# Reading the interface between a minibinder and a DUF4411 protein

A lysine projects from a helix of the target, offering a greasy stalk and a positively charged tip, and side chains from two binder helices gather around it. The target is a DUF4411 family protein from Bacteroidota, and its partner is an 85-residue minibinder.

Target sequence: MSVYLVDSNFFIQAHRANYPLDVATSFWDKVRQLAEKQKIISIDKVKKEIYRHQDDLKTWCENNLPVGFFKDTTGGGYEL

Starting binder: MNLEEMNRRFEEVAEEYRKTGDPKEAARKLIKVIKEAKEISERNAVQFAMVVALLYMPDEDAKLVMREIAKEFGDGNYGIYEIKV

Predicted starting complex, target first:
Amino acid sequence: MSVYLVDSNFFIQAHRANYPLDVATSFWDKVRQLAEKQKIISIDKVKKEIYRHQDDLKTWCENNLPVGFFKDTTGGGYEL
Amino acid sequence: MNLEEMNRRFEEVAEEYRKTGDPKEAARKLIKVIKEAKEISERNAVQFAMVVALLYMPDEDAKLVMREIAKEFGDGNYGIYEIKV
């Protein structure tokens, strides 16, 4: 099974452009399902970038993404 | 075509794929939907289609579909990267 890394642009540009969280629920629910299945992951640097904005995207990530979705890169293996 | 109609069209492609098992036809149909989604930016419509492929298809078919989409619209910065662990 392949695993995919999603970067900050995956979340931030989608949210700002066409997929507001309360309107584009179909898109964000699919993202949540992919994360739940561990098909997508991200890294701590991306988390810091998303969470810097202190907005509803941060809140969505806290409430919908599984524990461990944002991997710690100090151990290597997930370095971009 | 608005966002909810684009989603409905993508899900119809995924349902037909479930019946046929034909990822090349699925890719062709997803590309058609992307081109018709005039109210959605191309980048975001492509991203949505790739999410659909990843969610509904086994790994080999999802990879084929994403490659076909990228051939049509370019290797954009959609923010999705296959990794080796």
């Amino acid at each position: 099974m392949s695993v995919y890394l999603v970067d900050s642009n995956f979340f931030i540009q989608a949210h700002r452009a066409n997929y507001p969280l309360d309107v584009a629920t179909s898109f964000w629910d699919k993202v949540r399902q992919l994360a739940e299945k561990q098909k997508i992951i991200s890294i701590d640097k991306v988390k810091k970038e998303i969470y810097r904005h202190q907005d509803d995207l941060k809140t969505w990530c806290e409430n919908n993404l599984p524990v461990g979705f944002f991997k710690d890169t100090t151990g290597g293996g997930y370095e971009l | 075509m608005n966002l909810e109609e684009m989603n409905r069209r993508f899900e119809e492609v995924a349902e037909e794929y479930r019946k046929t098992g034909d990822p090349k036809e699925a890719a062709r149909k997803l590309i058609k939907v992307i081109k018709e989604a005039k109210e959605i930016s191309e980048r975001n419509a492509v991203q949505f289609a790739m999410v659909v492929a990843l969610l509904y298809m086994p790994d080999e078919d999802a990879k084929l579909v994403m490659r076909e989409i990228a051939k049509e619209f370019g290797d954009g910065n959609y923010g999705i990267y296959e990794i080796k662990v």

Every structure and binding effect here comes from calculation, not experiment. All substitutions are in the binder, and each design is compared with the baseline, the best design so far.

## The third helix and the strand

Q: What happens if we change arginine 43 to valine and phenylalanine 48 to histidine?

A: The pair is predicted to be tolerated, and the baseline stays. Val43 gives up arginine's hydrogen bonds to target Gln13 and the Asn9 backbone. His48 keeps the ring's contacts with target Tyr19, Phe27 and Lys30, adding hydrogen bonds to Tyr19 and Lys30. Gains may offset losses.

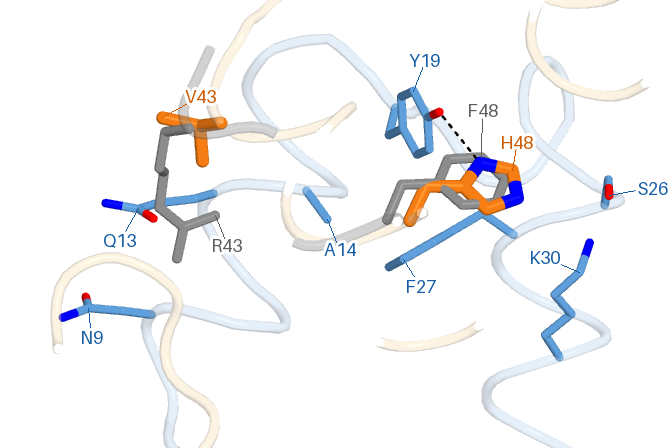
Arginine 43 to valine and phenylalanine 48 to histidine near target Gln13, Tyr19, Phe27 and Lys30, with old side chains gray, new ones orange and target residues blue. The close-ups each come from a single predicted structure, whose polar contacts are dashed; the description keeps to bonds found in a majority of the models.

Q: What about glutamine 47 to tyrosine with tyrosine 56 to tryptophan?

A: Predicted affinity is lower. Gln47 hydrogen-bonds to the target's Phe10 backbone and lies against Phe10 and Phe27; tyrosine retains only the Phe10 packing. Trp56 loses tyrosine's contact with target Lys30. Either loss could be responsible.

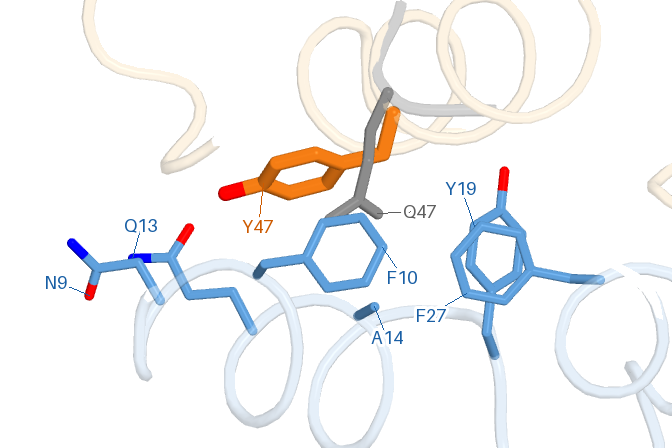
Glutamine 47 to tyrosine beside target Phe10 and Phe27.

Q: How does tyrosine 81 to histidine fare?

A: Predicted binding hardly changes, so tyrosine stays. Both residues pair their backbone with target Leu5 and hydrogen-bond to target Asp7. This strand position seems content with either polar ring.

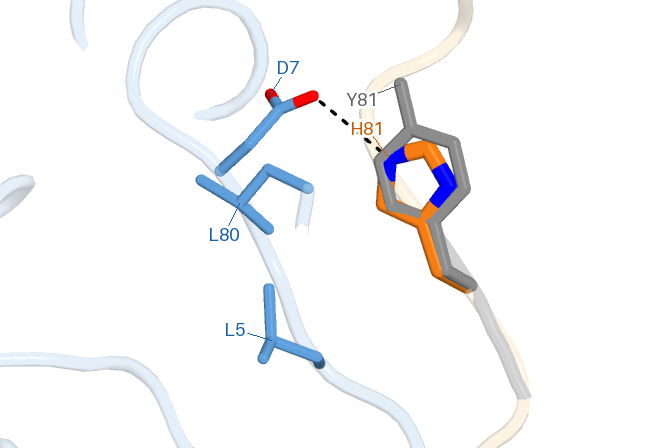
Tyrosine 81 to histidine near target Leu5 and Asp7.

## The first helix and the loop by target Asn18

Q: What does asparagine 7 to aspartate do?

A: The design is predicted to bind more tightly and becomes the baseline. Asparagine touches target Ser26 and hydrogen-bonds to target Lys30, whereas aspartate hydrogen-bonds to Ser26. A carboxylate is a good acceptor for serine's hydroxyl. The nearby lysine may also favor negative charge, though no steady salt bridge appears here.

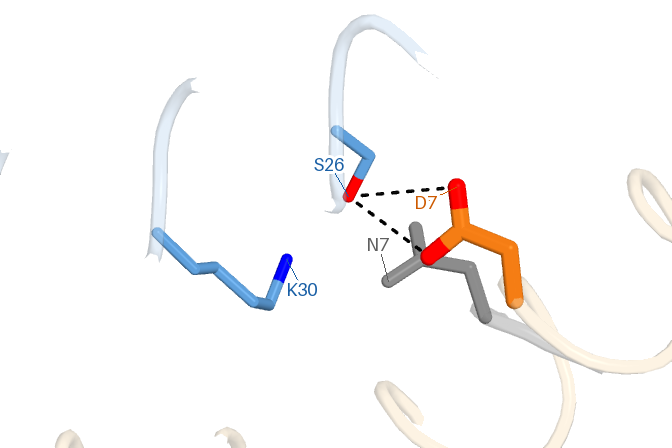
Asparagine 7 to aspartate beside target Ser26 and Lys30.

Q: And isoleucine 40 to valine?

A: This is predicted to impair binding. Ile40 rests against target Asn18, which the shorter valine only grazes, and neighboring binder Ser41 loses its backbone hydrogen bond to Asn18. The extra carbon probably helps seat the loop.

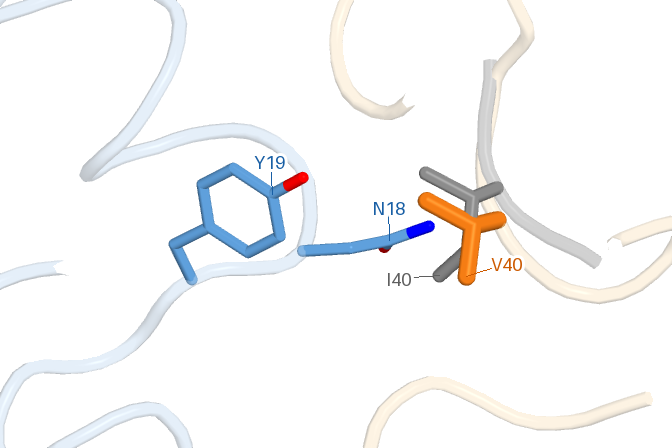
Isoleucine 40 to valine near target Asn18 and Tyr19.

## The central helix and its neighbors

Q: Suppose we change glutamine 47 to phenylalanine and glutamate 82 to asparagine?

A: The design is far less likely to bind, by the model. Phe47 touches target Phe10, Ala14 and Phe27 but cannot hydrogen-bond to the Phe10 backbone. Asn82 loses glutamate's hydrogen bond to target Ser2, and the binder's loop lets go of target Asn18. Both rings tried at 47 forfeit the same bond, though each comes with a second substitution.

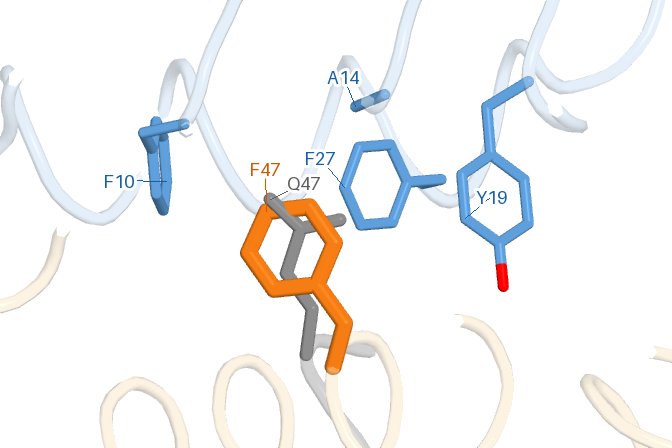
Glutamine 47 to phenylalanine among target Phe10, Ala14 and Phe27.

Q: What of glutamate 82 to histidine?

A: It is predicted to be tolerated, without displacing the baseline. Like glutamate, histidine hydrogen-bonds to target Ser2 and lies against Ser2 and Tyr4, suggesting that negative charge is dispensable here.

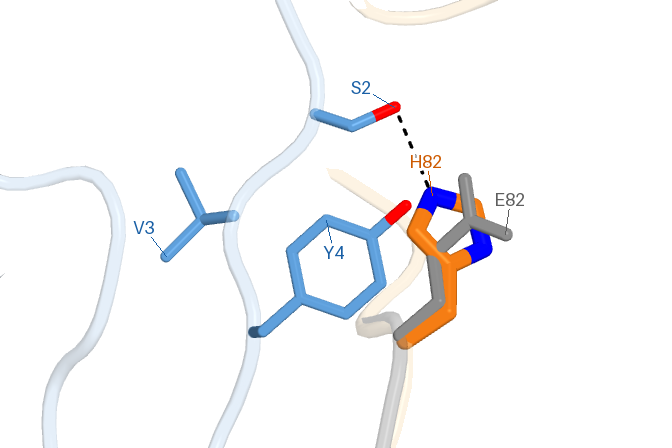
Glutamate 82 to histidine beside target Ser2 and Tyr4.

Q: What follows from phenylalanine 48 to isoleucine with leucine 54 to valine?

A: Predicted affinity is much lower. Ile48 still touches target Tyr19 and Phe27 but no longer Lys30. Val54 keeps leucine's partners, target Tyr4 and Leu34, with less bulk. Both smaller side chains may fit loosely, and their effects cannot be separated.

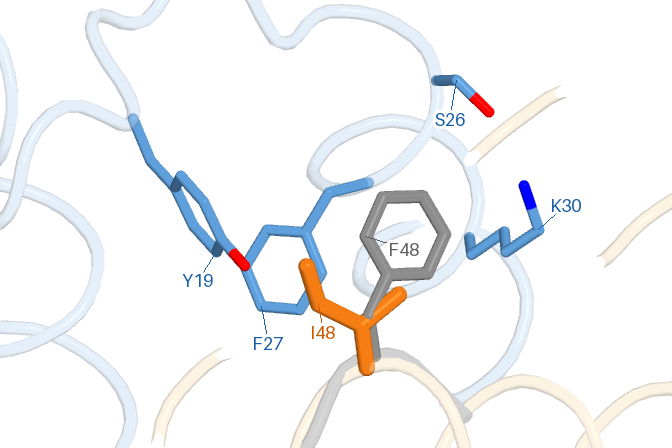
Phenylalanine 48 to isoleucine near target Tyr19, Phe27 and Lys30.

Q: How about asparagine 44 to tyrosine with aspartate 59 to glutamine?

A: The pair is predicted to be damaging. Tyr44 reaches target Ala14 and Phe27 but loses the hydrogen bonds to Asn18 and Tyr19. Gln59, on the fourth helix, keeps a hydrogen bond to the target's Ser2 backbone while giving up the salt bridge with Lys39. New packing apparently fails to repay the polar losses.

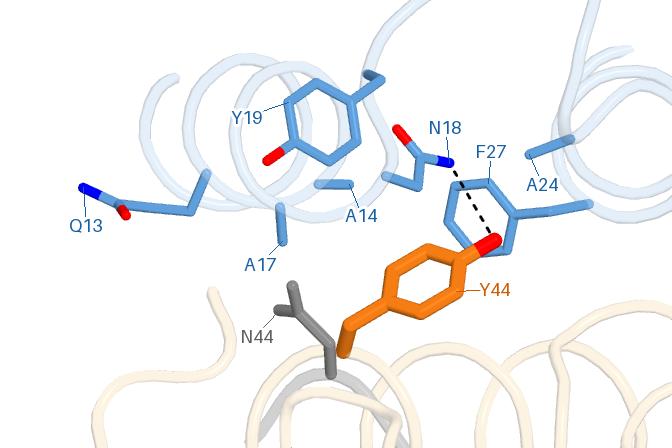
Asparagine 44 to tyrosine among target Ala14, Asn18, Tyr19 and Phe27.

Q: What if we change aspartate 7 to asparagine and valine 51 to isoleucine?

A: This design is predicted to bind more weakly. Asn7 trades the hydrogen bond to target Ser26 for one to Lys30. Ile51 keeps target Phe10 and Lys30 as neighbors but exchanges Phe27 for Leu34. Undoing the earlier gain at 7 could suffice to explain this, so isoleucine's own effect is unclear.

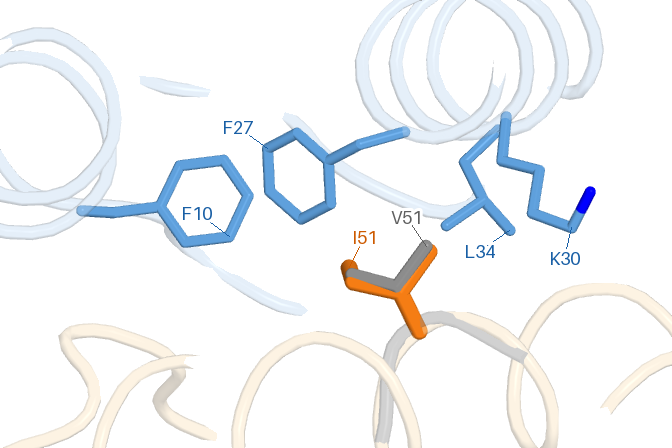
Valine 51 to isoleucine among target Phe10, Phe27, Lys30 and Leu34.

Q: Where does asparagine 44 to serine leave us?

A: Predicted affinity is about level, and asparagine stays. Serine preserves the hydrogen bond to target Asn18 and the backbone bond to target Tyr19. A small polar side chain seems sufficient.

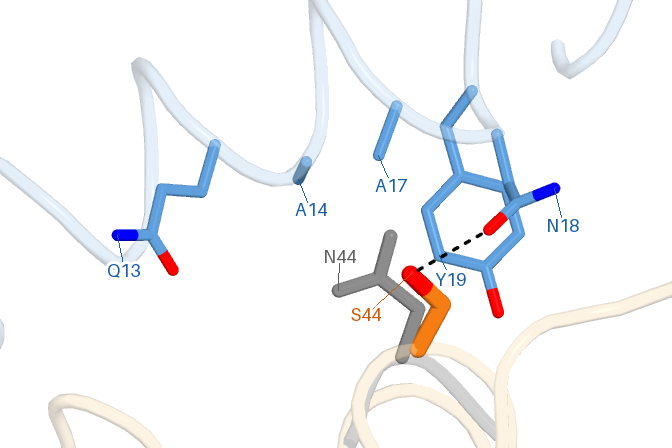
Asparagine 44 to serine beside target Asn18 and Tyr19.

Q: And arginine 43 to alanine with tyrosine 56 to aspartate?

A: Together they are predicted to impair binding severely. Ala43 loses arginine's hold on target Gln13. Asp56 replaces ring packing against target Lys30 with a salt bridge, but binder Arg18 now sits near that lysine, like charge beside like. Since an earlier design tolerates losing Arg43, suspicion leans toward Asp56, without proof.

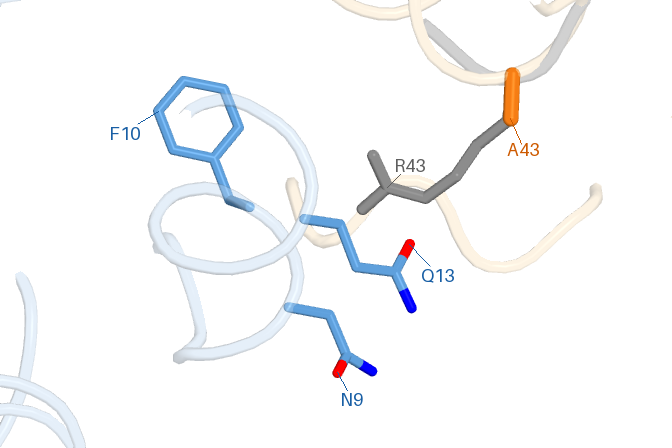
Arginine 43 to alanine near target Asn9, Phe10 and Gln13.

## The first helix and the hydrophobic patch

Q: What comes of leucine 3 to tyrosine with lysine 19 to arginine?

A: The pair is predicted to be advantageous, and both enter the baseline. Tyr3 keeps leucine's contacts with target Tyr19 and Ala24, and its hydroxyl can now hydrogen-bond to the backbone of target Ser26 and Phe27. Binder position 19 makes no steady target contact before or after. Tyrosine is the likelier cause, although it is not tested alone.

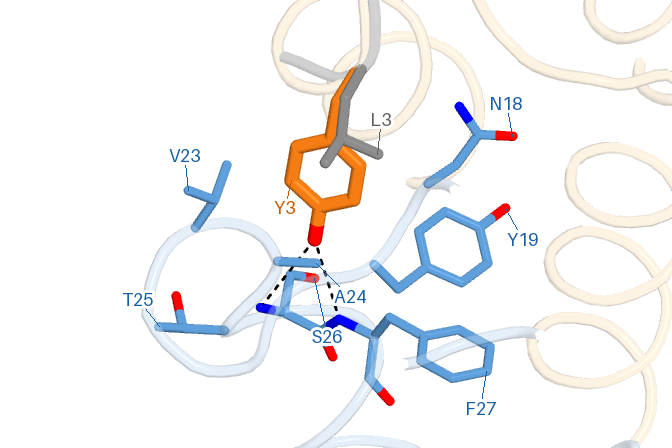
Leucine 3 to tyrosine near target Tyr19, Ala24, Ser26 and Phe27.

Q: What does aspartate 7 to asparagine do by itself?

A: Predicted affinity is far lower. The hydrogen bond again moves from target Ser26 to Lys30. Binder Tyr3 also loses its bonds to the target backbone, and binder Met6 leaves target Tyr19. Aspartate may help position this whole end of the helix.

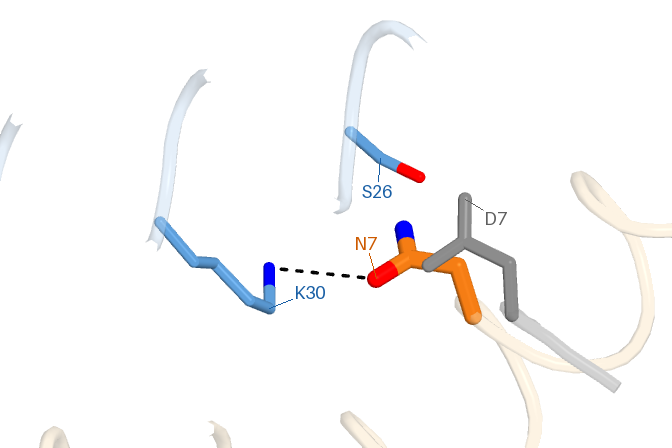
Aspartate 7 to asparagine beside target Ser26 and Lys30.

Q: Now take glutamate 39 to leucine with leucine 54 to alanine. What happens?

A: The design is much less likely to bind, by the model. Leu39 loses glutamate's faint contact with target Asn18. Ala54 still touches target Leu34 but falls short of Tyr4, and binder Tyr3 loses its hydrogen bonds. A gap at 54 is plausible, though the pair leaves the cause open.

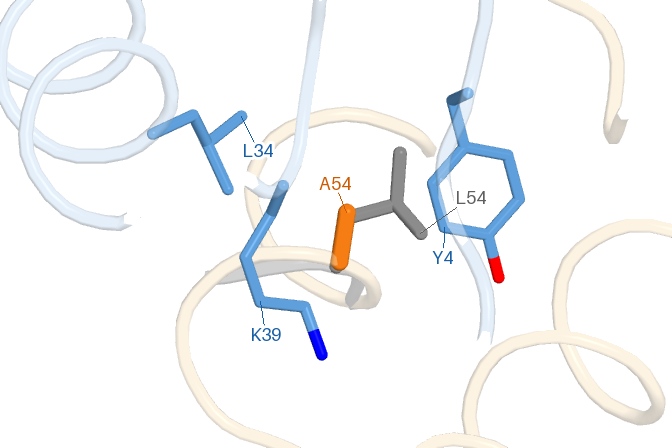
Leucine 54 to alanine near target Tyr4, Leu34 and Lys39.

## Around the target's first strand and Lys30

Q: How does glutamate 82 to methionine compare?

A: It is predicted to bind more weakly. Methionine retains the packing against target Ser2 and Tyr4 but lacks the hydrogen bond to Ser2. That bond probably matters: histidine keeps it, while asparagine and methionine lose it.

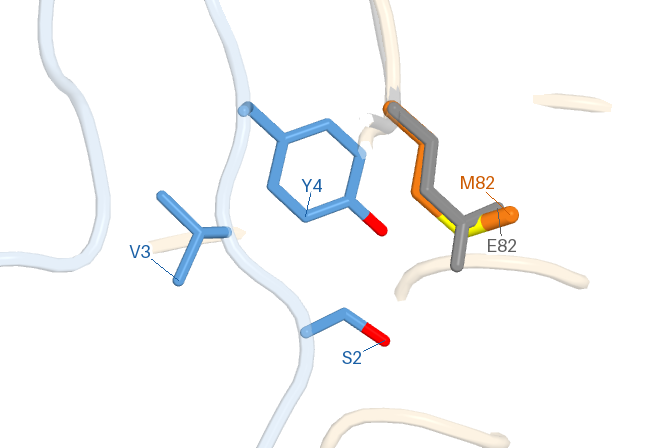
Glutamate 82 to methionine beside target Ser2 and Tyr4.

Q: What about leucine 54 to isoleucine?

A: The model predicts little change in binding, and leucine stays. Isoleucine maintains contact with target Tyr4 and Leu34 and also touches Lys39. Hydrophobic volume may count for more here than branching.

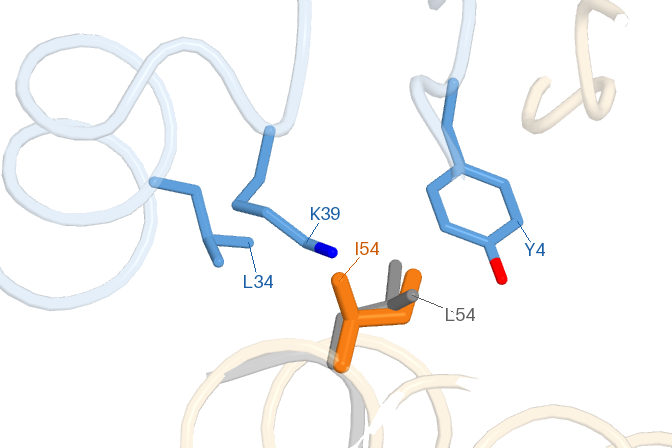
Leucine 54 to isoleucine among target Tyr4, Leu34 and Lys39.

Q: What does aspartate 59 to glutamine do alone?

A: It is predicted to be highly damaging. Glutamine keeps the hydrogen bond to the target's Ser2 backbone but loses contact with Met1 and the salt bridge with Lys39. The distant binder Tyr3 also loses its hydrogen bonds. The charge pair probably anchors this edge of the interface.

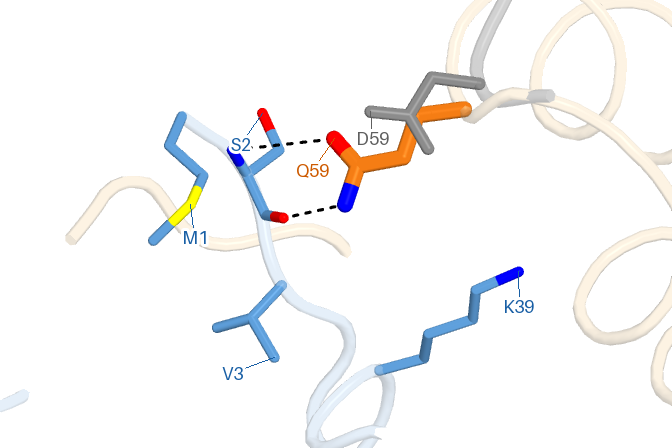
Aspartate 59 to glutamine near target Met1, Ser2 and Lys39.

Q: And phenylalanine 48 to histidine on its own?

A: Predicted affinity falls sharply. His48 hydrogen-bonds to target Tyr19 and touches Phe27 but loses Lys30, while binder Asn44 and Gln47 lose hydrogen bonds to target Tyr19 and Phe10, respectively. Histidine is tolerated alongside Val43 in the starting design, where it still reaches Lys30. Its effect evidently depends on context, perhaps on keeping that contact.

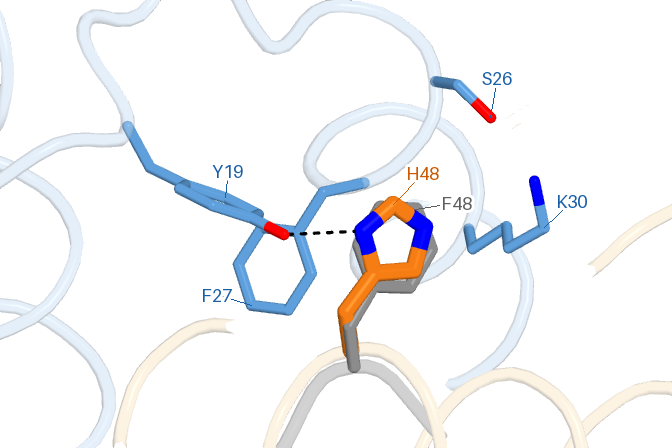
Phenylalanine 48 to histidine among target Tyr19, Phe27 and Lys30.

## What this target wants

The best design carries leucine 3 to tyrosine, asparagine 7 to aspartate and lysine 19 to arginine. It is far more likely to bind than the starting design, by the model, and its interface is predicted with confidence.

Final binder: MNYEEMDRRFEEVAEEYRRTGDPKEAARKLIKVIKEAKEISERNAVQFAMVVALLYMPDEDAKLVMREIAKEFGDGNYGIYEIKV

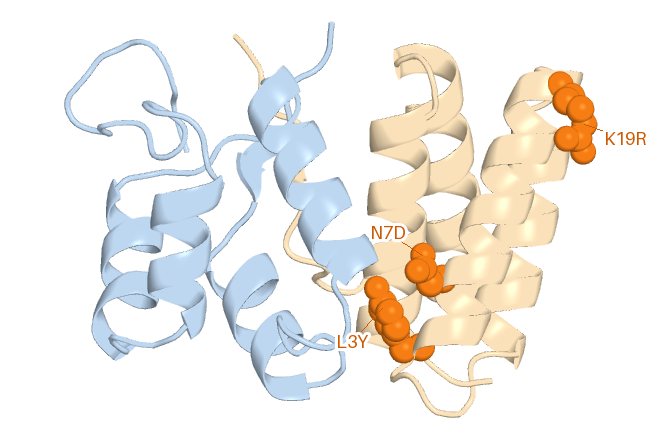
The final complex, with the target pale blue, the binder pale orange and side chains that differ from the start as orange spheres.

The predictions favor a hydrophobic center, with binder Phe48, Val51, Leu55 and Tyr56 around target Lys30, and leucine or isoleucine at 54 against target Tyr4 and Leu34. Around it, they favor Asp7 facing target Ser26, Asp59 pairing with target Lys39, Ile40 against target Asn18 and probably Tyr3 reaching the target backbone. Binder position 44 suits a small polar residue, 47 apparently suits glutamine, 81 accepts either polar ring tested, and 82 needs a side chain that can hydrogen-bond to target Ser2.

The predictions argue against removing the charge at binder position 7 or 59, shortening Ile40 or placing histidine alone at 48. Less certainly, because the evidence comes from paired substitutions, they also argue against shrinking 48 or 54, replacing Tyr56, and putting large rings at 44 or 47.